# Fitting a nanobody to a bacterial dehydrogenase

A glutamate sits on a face of beta strands, its negative charge set among valines, alanines and a leucine. That mixed surface belongs to our target, a 3-hydroxyacyl-CoA dehydrogenase from Microbacteriaceae.

Here is the target sequence, which may be just one domain of the protein: MVPHFESAQPAEPFHDHVPFDRDDFFGPQPAGRAELPDPMPVLRNLAHCVVEALAGARELEQLARWVTDDVYRGLEKRVALAARARRVRGARPQRPVFAIGTIRASEPADGVVEAVVLVHQRPRTRAIVIRLEGFDARWRASVLGVL

And here is the nanobody we start with: EVQLVESGGGLVQPGGSLRLSCAASGRILVILGMAWYRQAPGKGRELVAGIDIDGITDYADSVKGRFTISRDNAKNTLYLQMNSLRPEDTAVYYCVARAVVLGSRGSPFRAGADYWGQGTLVTVSS

A model of the two together, with the target as the first chain:
Amino acid sequence: MVPHFESAQPAEPFHDHVPFDRDDFFGPQPAGRAELPDPMPVLRNLAHCVVEALAGARELEQLARWVTDDVYRGLEKRVALAARARRVRGARPQRPVFAIGTIRASEPADGVVEAVVLVHQRPRTRAIVIRLEGFDARWRASVLGVL
Amino acid sequence: EVQLVESGGGLVQPGGSLRLSCAASGRILVILGMAWYRQAPGKGRELVAGIDIDGITDYADSVKGRFTISRDNAKNTLYLQMNSLRPEDTAVYYCVARAVVLGSRGSPFRAGADYWGQGTLVTVSS
């Protein structure tokens, strides 16, 4: 059974690095931890879907509501590079073989989670680094790195 | 940020032993791996030994059977036990860690940066 991000936590755009302007005045509002769901399922599902997207086994658009525009653009580049590398070696997208391992998380501020999700995949354990920020009672990844 | 402080270097005779230590401190969420590198005068920096988050170790061929890497997770400290030292082991030894660092003012959350210590000199000479 392949996990995916569902409608239970719809994504909304967020631009916390953008200088204040009229669009930011009416944009999504920050949410505190008490208003937010458990981040652990979100972290697990997001890491799972990112691994699948990099392997070409999942459409990146399925993650759009769970990540900021900056993260999405970064993932687009990573997915495109991975697809190019597969084409150069004559490979096709395949369902990756991996397991989600330990998740280490900290809440450095109210409504912020910084985490590492370990991914057990040959030849070595990899890490997916995620910063979640709460907006309008929903989590969105504002930082996502694949190590 | 992360600070790595090496200690335990010094002068030792061939055949002798030294134990290097590297203490990691800072706003660390997780250490993904640590390693010892060395650089002899006029040479490039080379891997000596590494240990990953799963405890899997790797050694340069030139040190296998003589050096042992280990760590103490409770103290965030990396060790290198160096036995049967040879003159060619003379170098500055550096500790390196790949870590995920919690965000703070002026220092955003950093994914997978490598942090290096200042180095400790090991001299193997008669």

We number residues sequentially along each chain, without an antibody scheme, so that glutamate is the target's E114. Every structure and every effect on binding here is a prediction, and any of them may be mistaken. Each round makes an edit to the best design so far, which we call the template, and ranks the variant against it.

## Round 1: L32P

We begin in CDR1, the nanobody's first binding loop, where L32 rests against the target's A127 and L147. Putting proline here is predicted to impair binding. The variant has no reliable pose, so we can only infer why: proline shortens the side chain and restricts the backbone, and either could disturb the loop's fit. We keep leucine.

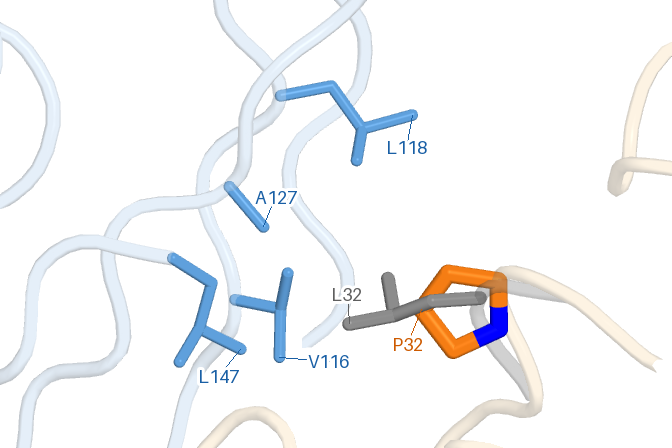
L32P is overlaid on the template's pose, with the old side chain gray, the new one orange, and target residues V116, L118, A127 and L147 blue. Throughout, dashed lines are the polar contacts of just the one model drawn; the description keeps to bonds found in a majority of the models.

## Round 2: L29W

In the same loop, L29 lies against the target's A105, A115 and V116, and the edit enlarges it to tryptophan. The modelled interaction gets much weaker, and the nanobody's placement becomes uncertain. Tryptophan is still hydrophobic, so the likely trouble is a double ring too bulky for the space leucine occupies. The template stands.

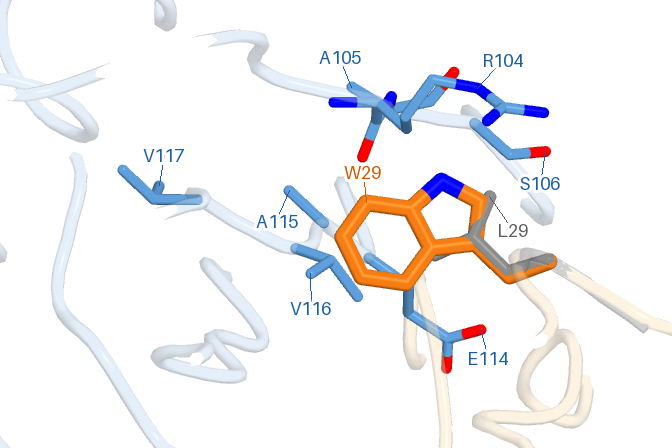
L29W is laid onto the template's pose beside target residues A105, A115 and V116.

## Round 3: F109H

Now we move to CDR3, where F109 touches the target's E114, V129, I130, R131 and V143. Histidine offers a smaller, more polar ring. This edit is predicted to destabilize the complex severely, leaving no dependable contacts to inspect. A ring alone seems insufficient, perhaps because histidine's nitrogens lose water without finding partners on this patch. Phenylalanine stays.

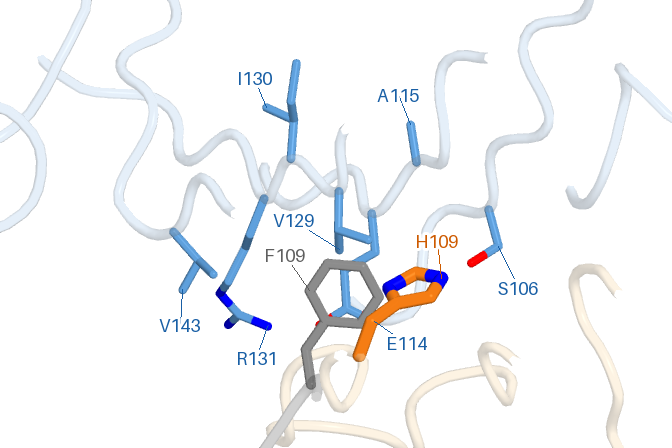
F109H appears with target residues E114, V129, I130, R131 and V143.

## Round 4: F109Q

Suppose the same F109, reaching from the target's E114 to V143, becomes a flexible glutamine. That is predicted to impair binding sharply, and no trustworthy pose emerges. An amide is costly to bury against valine and isoleucine, which could account for the loss. We leave the template alone.

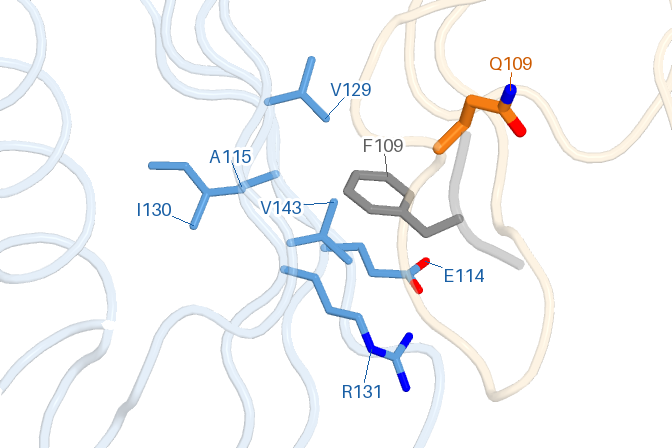
F109Q is superimposed on the template's pose among target residues E114, V129, R131 and V143.

## Round 5: A111I

Further along CDR3, A111 only grazes the target's V129, G145 and L147. Replacing it with isoleucine is predicted to stabilize the complex.

The new side chain settles against V129, plausibly filling hydrophobic space that alanine's methyl group leaves open. Elsewhere, the nanobody's D54 gains packing against target T125, while its L32 loses touch with target A127. We carry A111I forward.

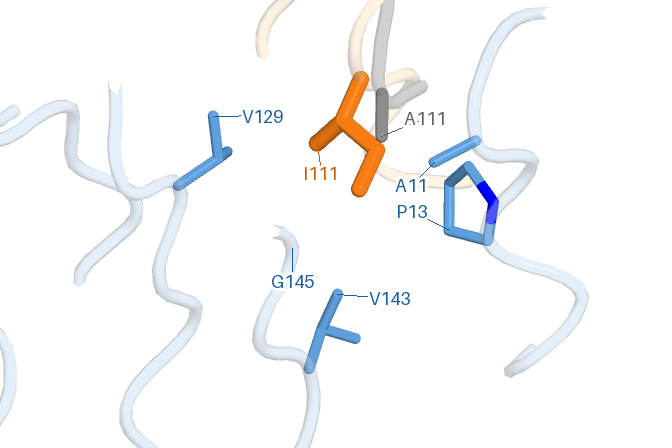
A111I is shown near target residues P13, V129, V143 and G145, with the earlier nanobody laid onto the new pose.

## Round 6: F109T

On this new template, threonine takes the place of F109 against the target's V129, I130 and their neighbours. The modelled interaction becomes far weaker, with no pose we can rely on. Threonine is short and carries a hydroxyl, so it probably supplies too little nonpolar surface to cover the patch. We set it aside.

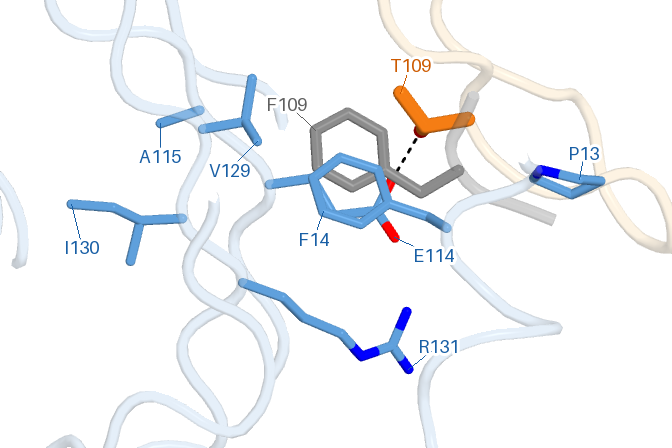
F109T is drawn with target residues E114, V129, I130 and R131.

## Round 7: V100P

V100, also in CDR3, bridges the target's V116 and V129. Here it becomes proline, which is predicted to destabilize the complex.

Proline holds on to V116 but gives up V129, and the nanobody's L102 leaves target S106. Its L32 and I111 pick up the target's A127 and G145, respectively, apparently without making up the difference. The constrained backbone may be reshaping the loop, and we retain valine.

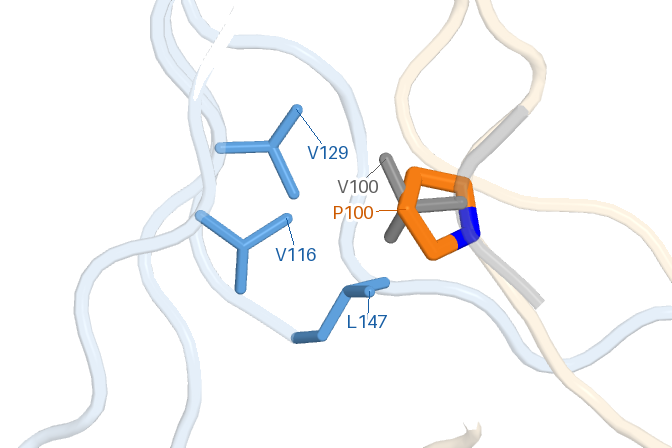
V100P is seen alongside target residues V116, V129 and L147.

## Round 8: R105T

What about a residue with no persistent contact with the target? The nanobody's R105, in CDR3, is one, and it changes to threonine. The modelled interaction gets weaker.

Threonine finds no lasting partner either, and the nanobody's L29 actually gains a backbone hydrogen bond to target R104. The contacts do not explain this result. Arginine remains.

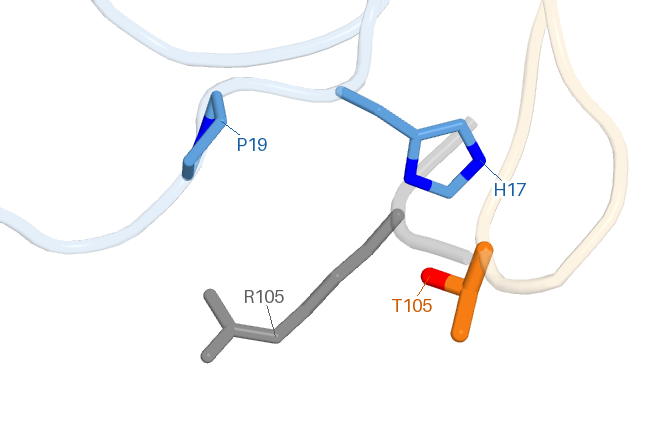
R105T is pictured with target residues H17 and P19.

## Round 9: I53L

Over in CDR2, I53 leans on the target's L118 and T125. Leucine has the same size but branches one carbon further from the backbone. This edit is predicted to improve binding.

L53 keeps T125 and lets go of L118. Meanwhile, the neighbouring D54 comes against target R124, and the nanobody's L29 makes a backbone hydrogen bond to target R104. The benefit may come from how the altered branching lets the loops sit. I53L joins the template.

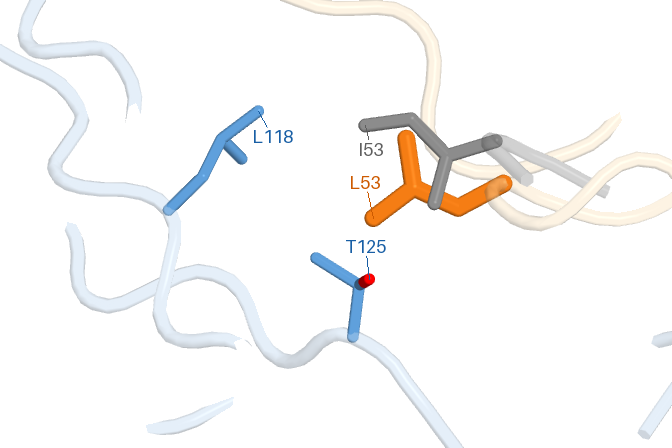
I53L is shown beside target residues L118 and T125.

## Round 10: F109R

Recall that the nanobody's F109 touches both E114 and R131 on the target, along with hydrophobic residues. Arginine brings a positive charge to that spot. It is predicted to destabilize the complex greatly, and the pose is unresolved. Any attraction to E114 is probably outweighed by the cost of burying a charge near V129 and the like-charged R131. The template is unchanged.

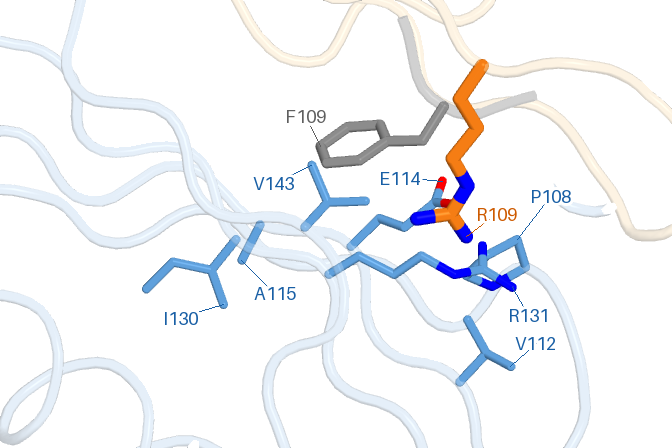
F109R is overlaid on the template's pose near target residues E114, I130, R131 and V143.

## Round 11: V100L

In the current template, V100 rests on the target's V129. Leucine keeps the hydrophobic character and adds one carbon. The modelled interaction gets much weaker, and we have no credible pose. Taken with proline, this suggests a position that depends on valine's compact, branched shape, so valine stays.

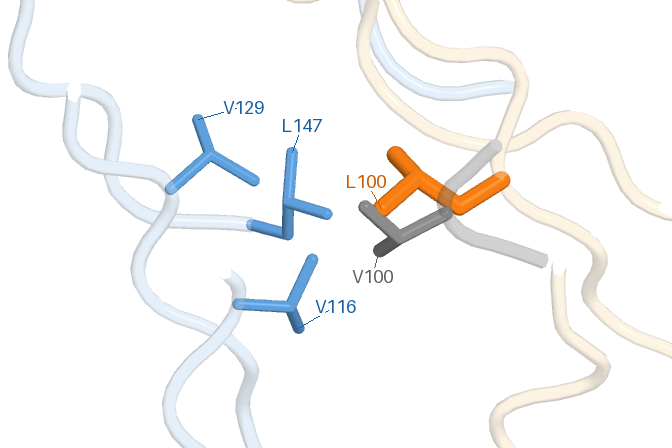
V100L appears with target residues V116, V129 and L147.

## Round 12: F109D

Next comes a negative charge: aspartate replaces F109 where it meets the target's E114, V129, I130, R131 and V143. This is predicted to impair binding severely. With the placement uncertain, we can only suggest that aspartate removes hydrophobic coverage and repels E114, whatever R131 might offer. We drop the edit.

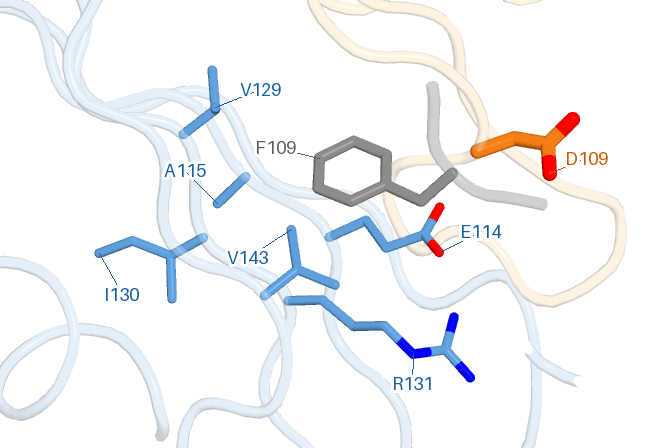
F109D is laid onto the template's pose among target residues E114, V129, R131 and V143.

## Round 13: I56L

I56 in CDR2 just brushes the target's V2, and it becomes leucine. The modelled interaction stays about the same. Leucine makes no sustained contact, consistent with a peripheral position where branching matters little. The template keeps isoleucine.

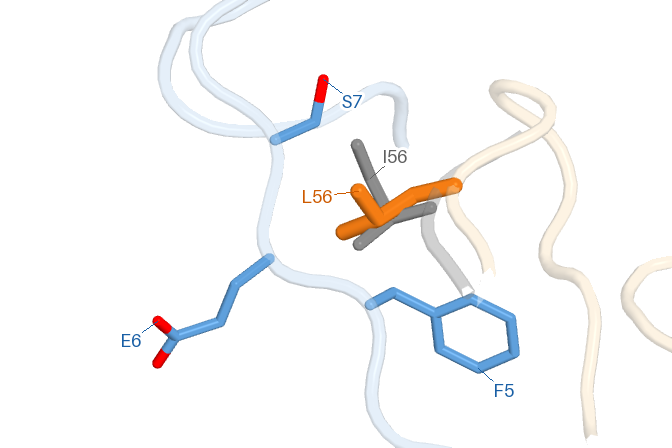
I56L is drawn with target residues F5, E6 and S7.

## Round 14: L32P

Proline returns to position 32, now in a template carrying I53L/A111I, where L32 touches the target's L147. This time it is predicted to destabilize the complex by a wide margin.

The nanobody shifts, and P32 meets target A127 instead. Its S104 and R105 gain hydrogen bonds to the target's R131 and D110, but its L29 and L53 lose their packing against target R104 and T125. Proline seems to disturb the seating of more than its own loop. Again we keep leucine.

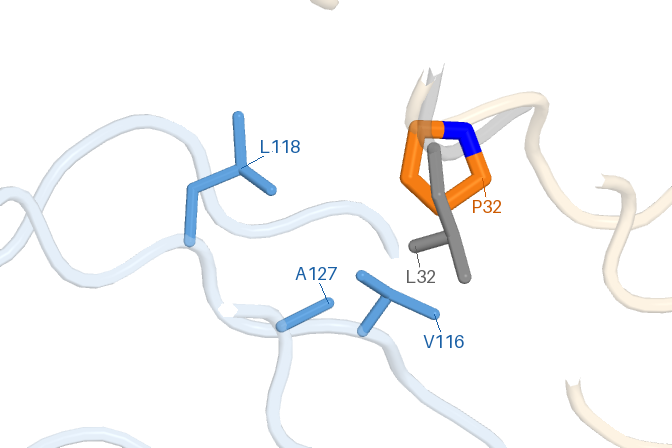
L32P is shown near target residues V116, L118 and A127, with the earlier nanobody laid onto the new pose.

## Round 15: L53S

The nanobody's L53 sits against the target's T125, and serine puts a small hydroxyl-bearing side chain there. The modelled interaction becomes far weaker.

Serine holds no regular contact, and the pose moves. The nanobody's D54 and L29 stop packing against target R124 and R104, although new contacts form with the target's E114, R131 and A109. Leucine's nonpolar bulk probably helps position CDR2, and it stays.

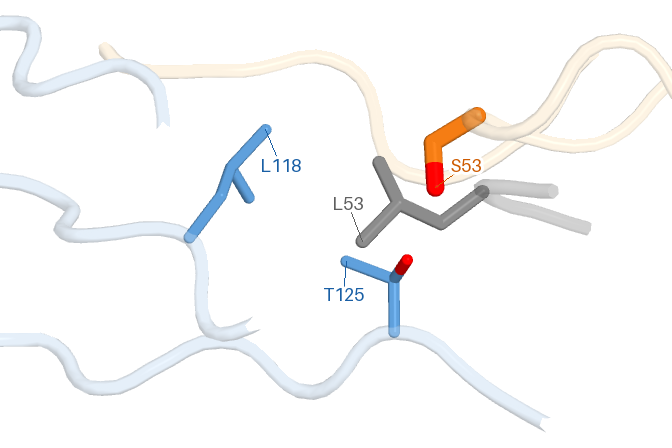
L53S is seen beside target residues L118 and T125.

## Round 16: L29K

L29 in CDR1 now nestles against the target's R104, A115 and V116, with a backbone hydrogen bond to R104. Changing it to lysine is predicted to impair binding greatly, and no convincing pose results. A positive charge is likely unwelcome between nonpolar residues and an arginine. Together with tryptophan, this points to a need for both moderate size and hydrophobicity. We retain leucine.

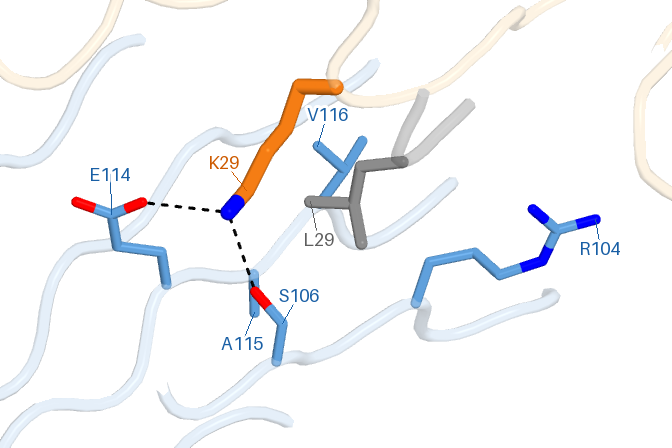
L29K is pictured with target residues R104, E114, A115 and V116.

## Round 17: F109M

Methionine, a flexible, sulfur-containing side chain, now replaces F109 against the target's E114, V129, I130, R131 and V143. The modelled interaction gets stronger.

M109 keeps all those partners and adds a backbone hydrogen bond to E114. Nearby, the backbone of the nanobody's S104 bonds to target R131, while its R105 lies against target A109 and hydrogen-bonds to the backbone of D110. The nanobody's L29 loses its packing against target R104.

Like phenylalanine, methionine is sizeable and nonpolar, and its flexibility may let CDR3 settle more comfortably. F109M enters the template.

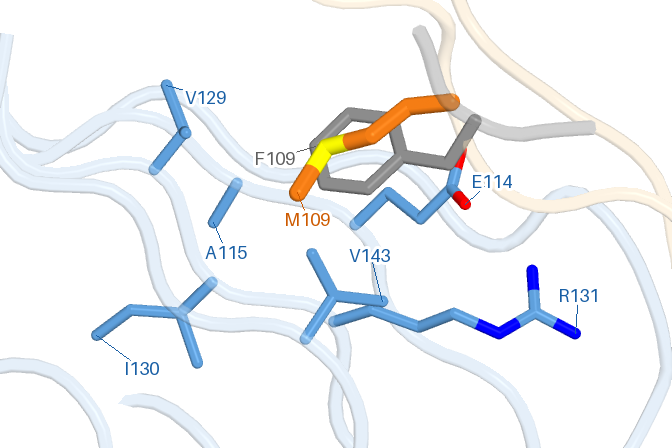
F109M appears among target residues E114, V129, I130, R131 and V143.

## The resulting design

The highest-ranked variant carries I53L/F109M/A111I, and its modelled interaction is much stronger than that of the starting nanobody.

Here is its sequence: EVQLVESGGGLVQPGGSLRLSCAASGRILVILGMAWYRQAPGKGRELVAGIDLDGITDYADSVKGRFTISRDNAKNTLYLQMNSLRPEDTAVYYCVARAVVLGSRGSPMRIGADYWGQGTLVTVSS

Its interface is predicted with confidence, and it extends beyond the strands to the target's N-terminal segment. There, target F5 is surrounded by the nanobody's A35, Y37, V96, R98 and D114, while target E6 meets framework residues Y37, R45 and W116. None of our rounds tests those positions.

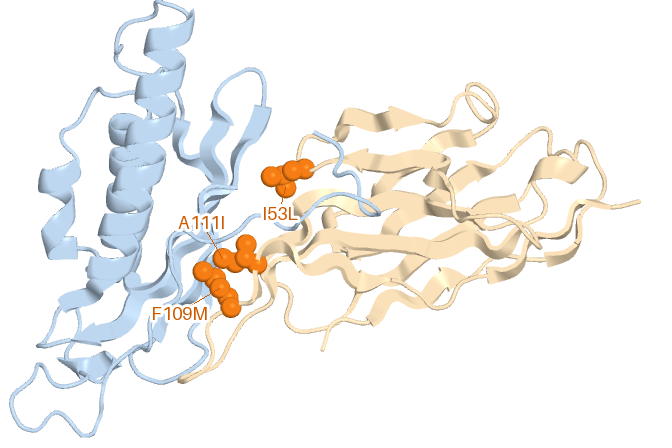
The whole complex shows the target in pale blue and the nanobody in pale orange, with the side chains of I53L/F109M/A111I as orange spheres.

## What this target wants from a binder

The predictions favor well-fitted hydrophobic side chains across the target's strands. In CDR3, position 109 needs a sizeable nonpolar residue for the patch around target E114, V129 and V143, with methionine ahead of phenylalanine. Valine at 100 and isoleucine at 111 also converge on V129. In CDR1, leucines at 29 and 32 suit the target's V116 and L147. In CDR2, leucine is preferred at 53, where it meets target T125 alongside the hydrogen-bonding D54.

The same predictions argue against polar or charged replacements at nanobody positions 29, 53 and 109, extra bulk at 29 and 100, and proline at 32 and 100. They also prefer arginine to threonine at 105, while 56 accepts either isoleucine or leucine. Extra hydrogen bonds turn up in both higher- and lower-ranked variants, so the models favor securing the hydrophobic fit first and adding polar contacts around it.